User: The target is the DNA-binding transcriptional regulator YdaS (Cro superfamily) from Hyphomicrobiales.

Target sequence: MNVVLAFALRKAGGRIALAKKLNISPQAISQWREVPVHRVLEIERITGLSRSDLRPDIYPPHDDPRSVA

Starting nanobody, numbered sequentially: QVQLVESGGGLVQAGGSLRLSCAASRSDVRILLIGWYRQAPGKQRELVADITNSGSINYADSVKGRFTIARDNAKNTAYLQMNSLKPEDTAVYYCNALARLRRPIDLWGQGTQVTVSS

The predicted pose of the binder on its target:
């Protein structure tokens, strides 16, 4: 389980709470290594973490004009 | 080596106000989400408030209408304005952030004591 997924789980209230919100079993979440592609938008809505922050490989982030190169 | 630097705790009478601050120790880190948890003696740590880089805000029900979270992205800093404080708000308040430097990092501050006397 990567850091972003672990953080998202805590933000959602834990594995059991997220499972209830997603209408799946907690055991299904236990198998995740990262936020699943088909769950990214739903987890964005639940946690407020953007799709680009949850899965930058799927949703490339926009450049922040204040970022230092 | 990124740290969260916290300030603003202390002792205050009920009905009073305090403002907590939490700043990242480096300017080149991107803060994806930042907020506070609190833990009173004998209780589980609970979320108080947080704010994402998109501006999404979440408050615990027990603090809605009394606490306000804001962030200053130019300073990589979050502020928690705590008004109408009650004795039950007495706890250690921990700043927490999901930050990105090269990789995402889950950061915790050292904690600051807030004590509200009756």
């Amino acid at each position: 389980m990567n850091v972003v997924l672990a953080f998202a789980l805590r933000k959602a209230g834990g594995r059991i709470a997220l499972a209830k919100k997603l209408n799946i079993s907690p055991q299904a979440i236990s198998q995740w290594r990262e936020v699943p592609v088909h769950r990214v938008l739903e987890i964005e809505r639940i946690t407020g973490l953007s799709r680009s922050d949850l899965r930058p490989d799927i949703y490339p982030p926009h450049d922040d004009p204040r970022s230092v190169a | 080596q990124v740290q969260l630097v916290e300030s603003g705790g202390g002792l205050v009478q009920a009905g009073g106000s305090l403002r907590l601050s939490c700043a990242a120790s480096r300017s080149d880190v991107r803060i994806l989400l930042i907020g506070w948890y609190r833990q009173a003696p004998g209780k589980q740590r609970e979320l108080v408030a947080d704010i994402t880089n998109s501006g999404s805000i979440n408050y615990a029900d027990s603090v809605k209408g009394r606490f306000t979270i804001a962030r200053d992205n130019a300073k990589n800093t979050a502020y928690l304005q705590m008004n109408s404080l009650k004795p039950e708000d007495t706890a250690v308040y921990y700043c927490n952030a999901l930050a990105r430097l090269r990789r995402p990092i889950d950061l915790w501050g050292q904690g600051t004591q807030v004590t509200v006397s009756s």

Advisor: All structures and outcomes here come from computation, not from measurements of binding.

User: What does Asp50 to Tyr do in the binder's CDR2?

Advisor: It is predicted to weaken binding greatly. Asp50 packs against the target's Lys11 and forms a salt bridge with it. Tyrosine is bulkier and cannot supply that charge, which may be why the mutant finds no reliable pose.

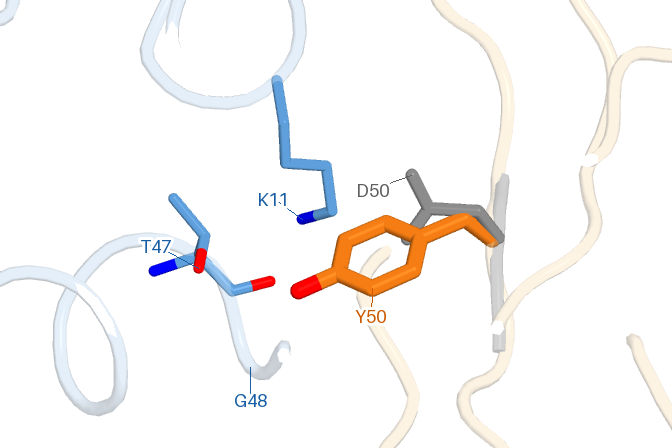
Asp50 to Tyr, overlaid on the earlier pose, with the old side chain gray, the new one orange, and target Lys11, Thr47 and Gly48 blue. Dashes in these pictures mark polar contacts in a single prediction; the text goes by what most predictions agree on, which may be fewer bonds.

User: What about Thr52 to Lys in CDR2 with Asp106 to Ala in CDR3?

Advisor: The pair is predicted to impair binding severely. Thr52 rests on target Gly48, while Asp106 lies against target Phe7 and pairs with Arg10. The mutant cannot be placed confidently, and either replacement could be responsible.

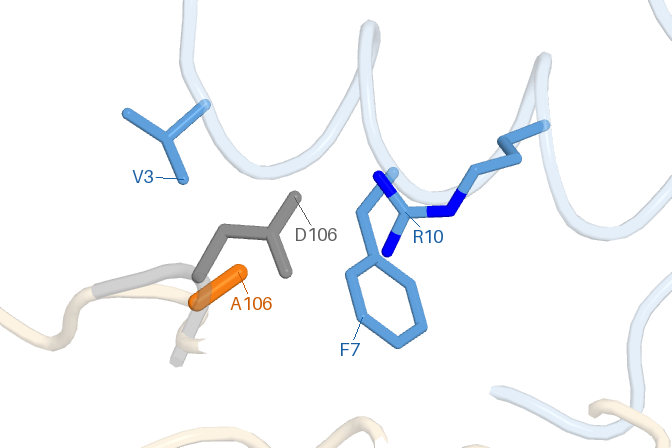
Asp106 to Ala, overlaid on the earlier pose, beside target Val3, Phe7 and Arg10.

User: And Leu98 to Met, in CDR3?

Advisor: This is predicted to diminish binding. Methionine keeps leucine's contacts with target Phe7 and Leu49 and also reaches Val3 and Val4, but the binder's framework Trp108 leaves target Arg10. Compact leucine may fit this hydrophobic patch better than a longer, flexible chain.

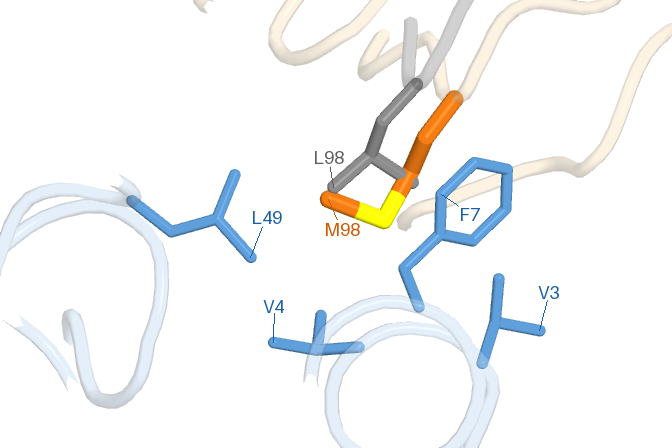
Leu98 to Met among target Val3, Val4, Phe7 and Leu49.

User: How does Asp106 to Leu fare?

Advisor: It is predicted to weaken binding sharply, leaving no dependable pose. Leucine could in principle pack on target Phe7, but it cannot form a salt bridge with Arg10, so the acid probably matters.

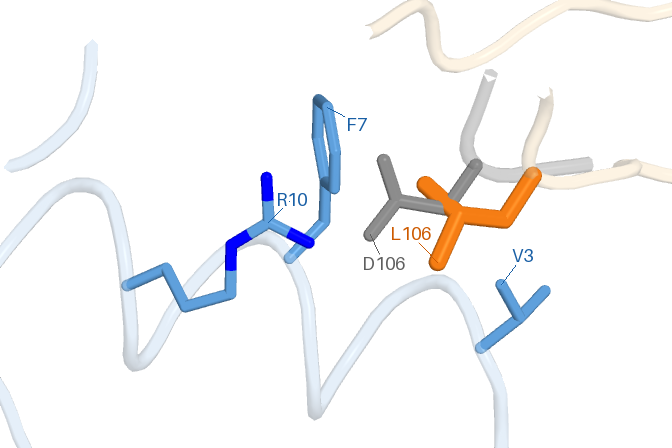
Asp106 to Leu near target Val3, Phe7 and Arg10.

User: What happens with Leu98 to Phe?

Advisor: Binding is predicted to be greatly impaired, and the complex becomes uncertain. A rigid ring may not fit where leucine meets target Phe7 and Leu49.

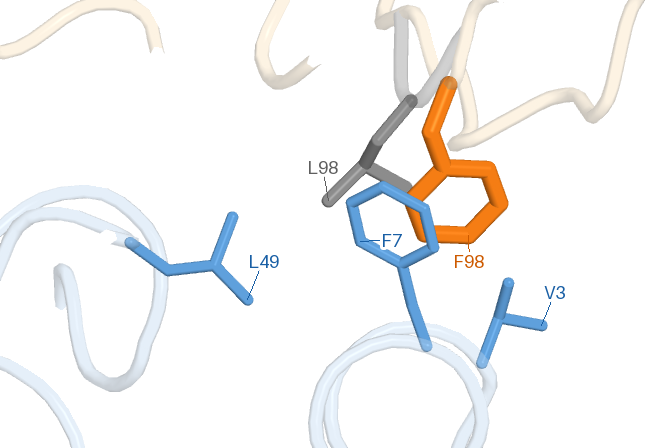
Leu98 to Phe near target Val3, Phe7 and Leu49.

User: And Thr52 to Val?

Advisor: This is predicted to strengthen binding, and it becomes the baseline. Valine swaps a hydroxyl for a methyl and extends the packing from target Gly48 to Lys11 and Leu49, suggesting that a nonpolar group suits the spot. The binder's Ser54 gains a hydrogen bond to the backbone of target Gly48, as do Ser56 and Asn58 to that of target Lys11. In exchange, binder Leu33 and Leu98 leave target Leu49, and binder Asp50 loses its packing on Lys11.

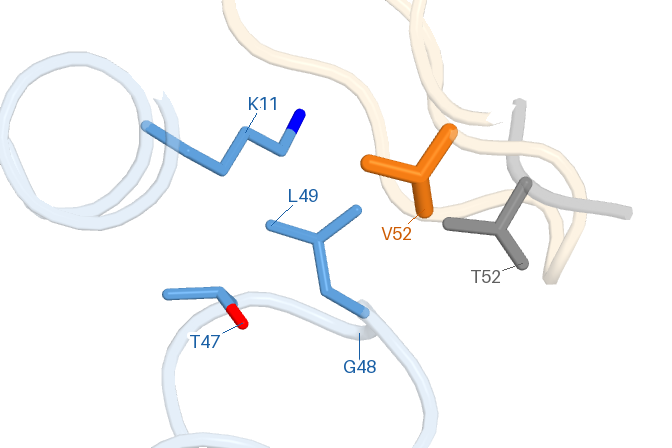
Thr52 to Val beside target Lys11, Thr47, Gly48 and Leu49.

User: What about Leu33 to Ala in CDR1 with Asn96 to Ile in CDR3?

Advisor: Together they are predicted to diminish binding substantially. Alanine still touches target Phe7 but no longer reaches Lys11. Isoleucine loses asparagine's packing on target Phe7 and its hydrogen bond to Arg10. The two effects cannot be separated.

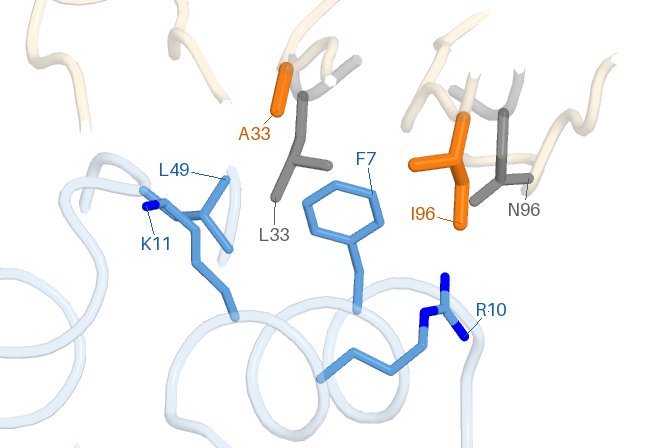
Leu33 to Ala and Asn96 to Ile, with target Phe7, Arg10, Lys11 and Leu49.

User: What does Ser56 to His do in CDR2?

Advisor: Predicted binding is essentially unchanged, so the baseline stands. Histidine keeps the backbone hydrogen bond to target Lys11, bonds further with it, and packs on Lys11, Thr47 and Gly48. These added contacts bring no evident benefit.

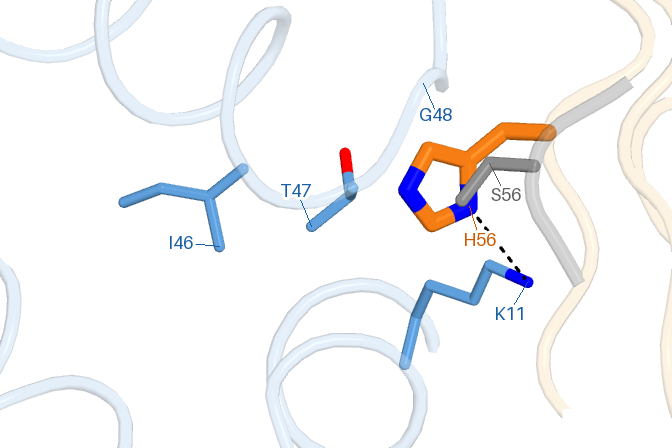
Ser56 to His beside target Lys11, Thr47 and Gly48.

User: And Leu98 to Trp with Ile105 to Val, both in CDR3?

Advisor: The mutant is predicted to bind far more weakly and has no trustworthy pose. Leu98 sits against target Val3 and Phe7, whereas Ile105 only grazes Val3. Tryptophan's bulk is the likelier cause, given the phenylalanine result, but it is not isolated here.

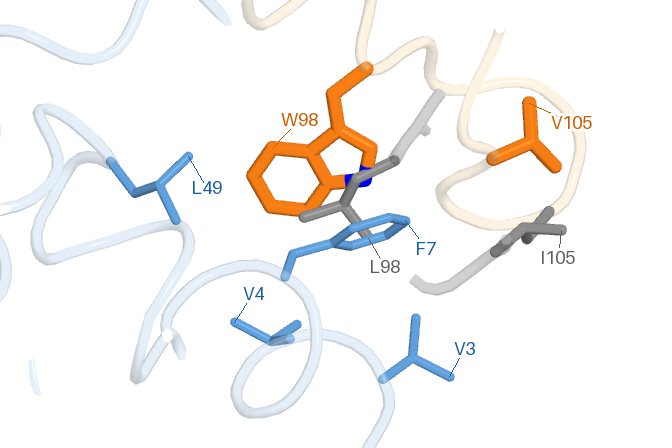
Leu98 to Trp and Ile105 to Val, near target Val3, Val4, Phe7 and Leu49.

User: How about Ala97 to Trp, also in CDR3?

Advisor: It is predicted to impair binding heavily. Alanine hardly meets target Phe7, and with tryptophan no clear pose emerges. The contacts say little about why, though so large a ring could distort the base of the loop.

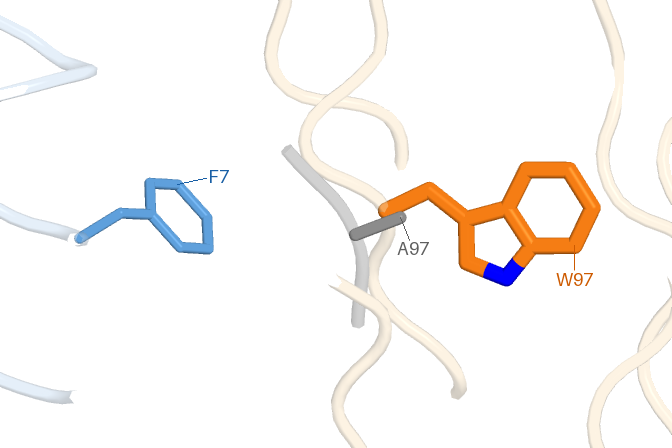
Ala97 to Trp near target Phe7.

User: What does Asp106 to Tyr give?

Advisor: It is predicted to weaken binding drastically, with no settled pose. In this baseline, aspartate packs on target Val3 and Phe7 without a salt bridge. Tyrosine may crowd them, and it also removes the negative charge near target Arg10.

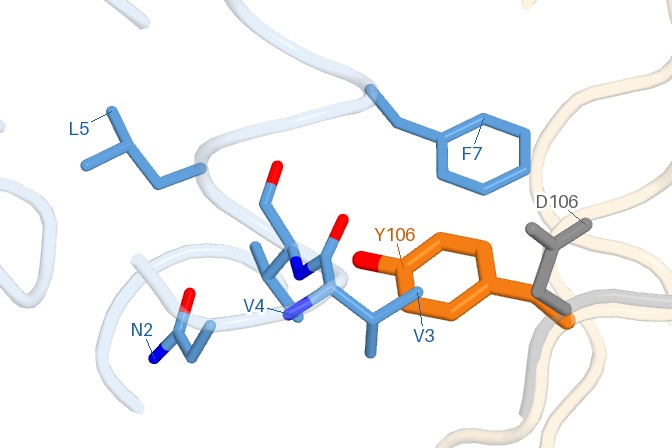
Asp106 to Tyr, overlaid on the earlier pose, near target Val3, Val4 and Phe7.

User: And Asp106 to Glu?

Advisor: That is predicted to boost binding, and it is carried forward. Glutamate stays on target Phe7, leaves Val3 and restores the salt bridge with Arg10, while binder Tyr37 gives up its hydrogen bond to that arginine. The extra methylene probably brings the acid within easier reach.

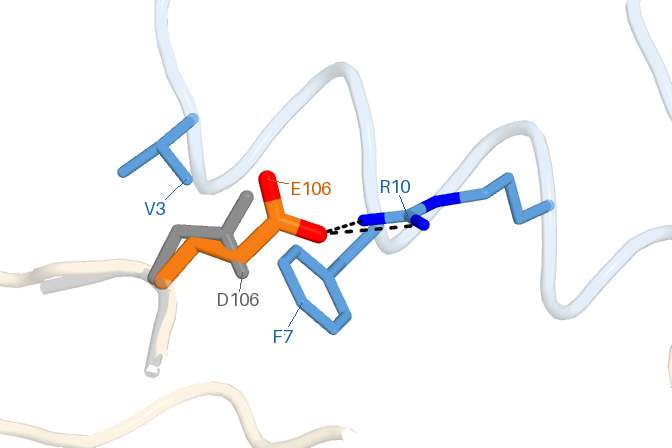
Asp106 to Glu beside target Val3, Phe7 and Arg10.

User: What about Leu101 to Val in CDR3?

Advisor: Predicted binding stays about the same, and the replacement is not kept. Neither side chain makes lasting contact with the target.

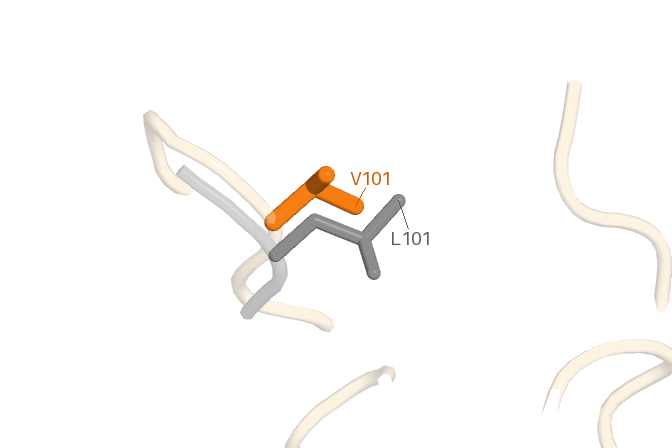
Leu101 to Val, with no target residue close enough to draw.

User: And Arg30 to Ser in CDR1?

Advisor: It is predicted to make little difference to binding, so Arg30 stays. Serine loses the salt bridge to target Asp53, which therefore seems dispensable, perhaps because binder Arg100 can pair with the same acid.

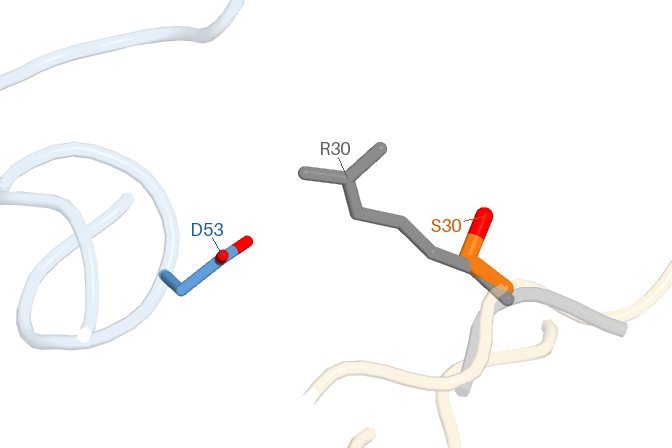
Arg30 to Ser near target Asp53.

User: How does Leu33 to Glu fare?

Advisor: This replacement is predicted to diminish binding greatly. Glutamate keeps leucine's contact with target Phe7 but loses Lys11 despite the opposite charge, and binder Asn58 also lets go of that lysine. The site appears to need nonpolar packing.

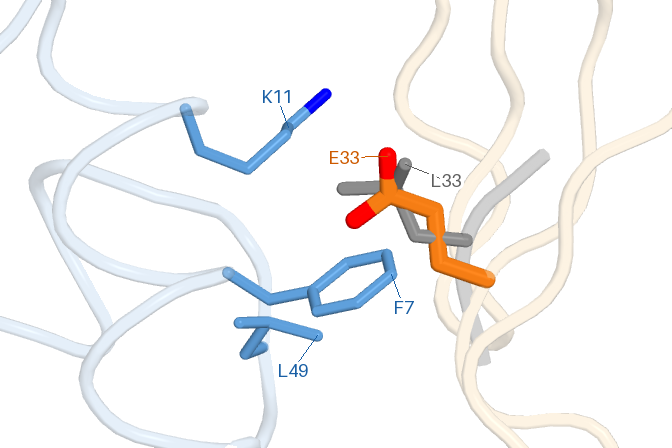
Leu33 to Glu among target Phe7, Lys11 and Leu49.

User: What happens with Leu98 to Tyr?

Advisor: Binding is predicted to weaken severely, and the pose is unresolved. As with the other rings, there seems to be too little room against target Val3 and Phe7.

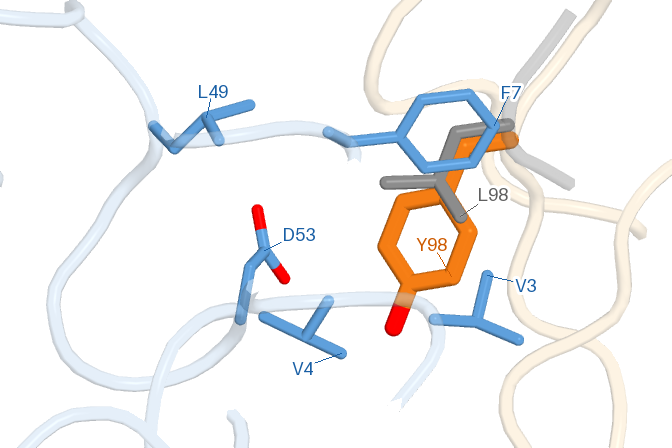
Leu98 to Tyr near target Val3, Phe7 and Leu49.

User: And Leu32 to Ile in CDR1 with Ser54 to Ile in CDR2?

Advisor: The combination is predicted to improve binding, and both enter the baseline. Ile32 packs on target Asp53 as leucine does, while Ile54 loses serine's hydrogen bond to target Gly48 and makes no stable contact. Binder Leu33 regains target Leu49, and binder Val52 leaves target Lys11. The contacts do not clearly explain the gain, and neither replacement can take sole credit.

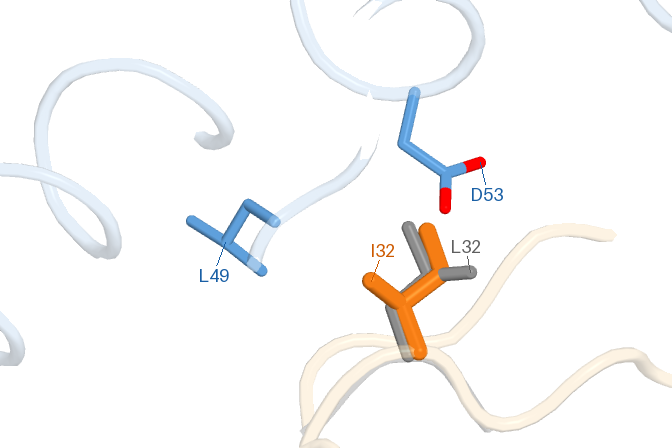
Leu32 to Ile beside target Leu49 and Asp53.

User: What does Leu33 to Tyr do?

Advisor: It is predicted to impair binding substantially. Leucine spans target Phe7, Lys11 and Leu49, but tyrosine keeps only Phe7, and binder Asn58 stops packing on Lys11. The ring probably fits poorly between them.

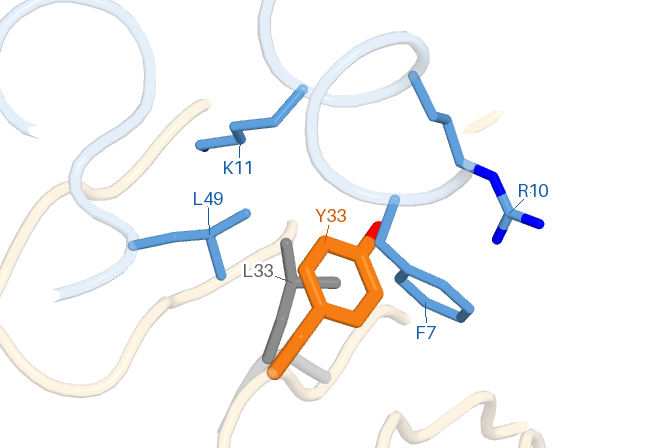
Leu33 to Tyr among target Phe7, Lys11 and Leu49.

User: And Ser56 to Gln?

Advisor: Glutamine is predicted to weaken binding. It keeps serine's hydrogen bond to the backbone of target Thr47 but loses the backbone bond to Lys11, and binder Val52 slips off target Leu49. Histidine preserves that Lys11 bond, so its loss may matter more than side-chain size.

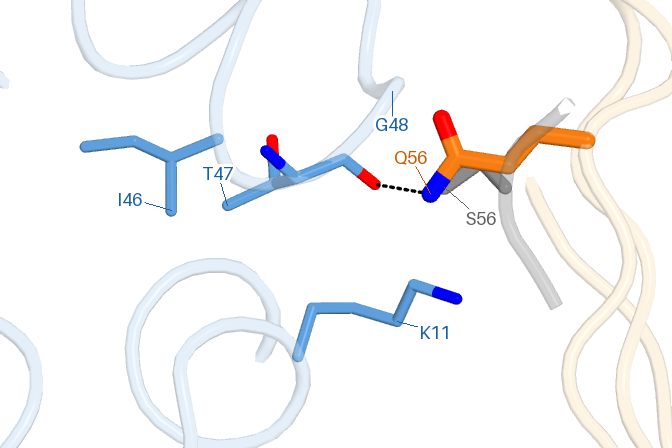
Ser56 to Gln beside target Lys11, Thr47 and Gly48.

User: Which design is best overall, and what does this target want?

Advisor: The best carries Leu32 to Ile, Thr52 to Val, Ser54 to Ile and Asp106 to Glu. It is predicted to bind far more strongly than the starting nanobody, with a confidently modelled interface.

Final sequence: QVQLVESGGGLVQAGGSLRLSCAASRSDVRIILIGWYRQAPGKQRELVADIVNIGSINYADSVKGRFTIARDNAKNTAYLQMNSLKPEDTAVYYCNALARLRRPIELWGQGTQVTVSS

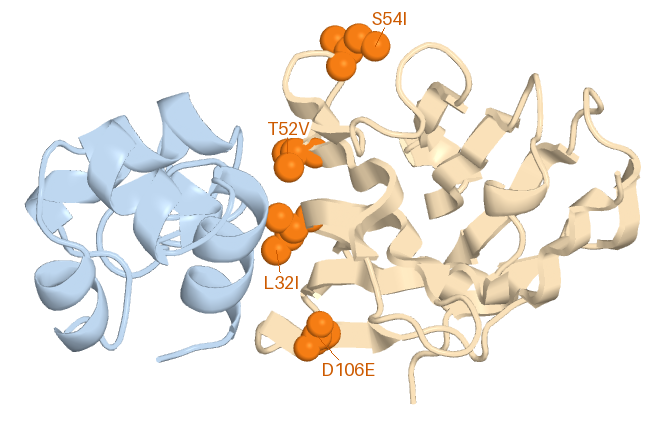
The final complex, with the target pale blue, the binder pale orange and the changed side chains as orange spheres.

The predictions favor compact aliphatic side chains on the target's hydrophobic patch: binder Leu98 on Val3 and Phe7, Leu33 across Phe7, Lys11 and Leu49, and Val52 on Gly48 and Leu49. They also favor acids facing the target's neighboring positive charges, with binder Asp50 at Lys11 and Glu106, preferred over aspartate, at Arg10. Binder position 56 takes serine or histidine, both of which keep the backbone bond to target Lys11.

Binder Arg30, Ile32 and Arg100 meet target Asp53, although position 30 tolerates serine, just as position 101 tolerates valine. The predictions argue against aromatic rings at binder positions 33, 50, 97, 98 and 106, an acid at 33, methionine at 98, glutamine at 56, and removing the charge at 50 or 106.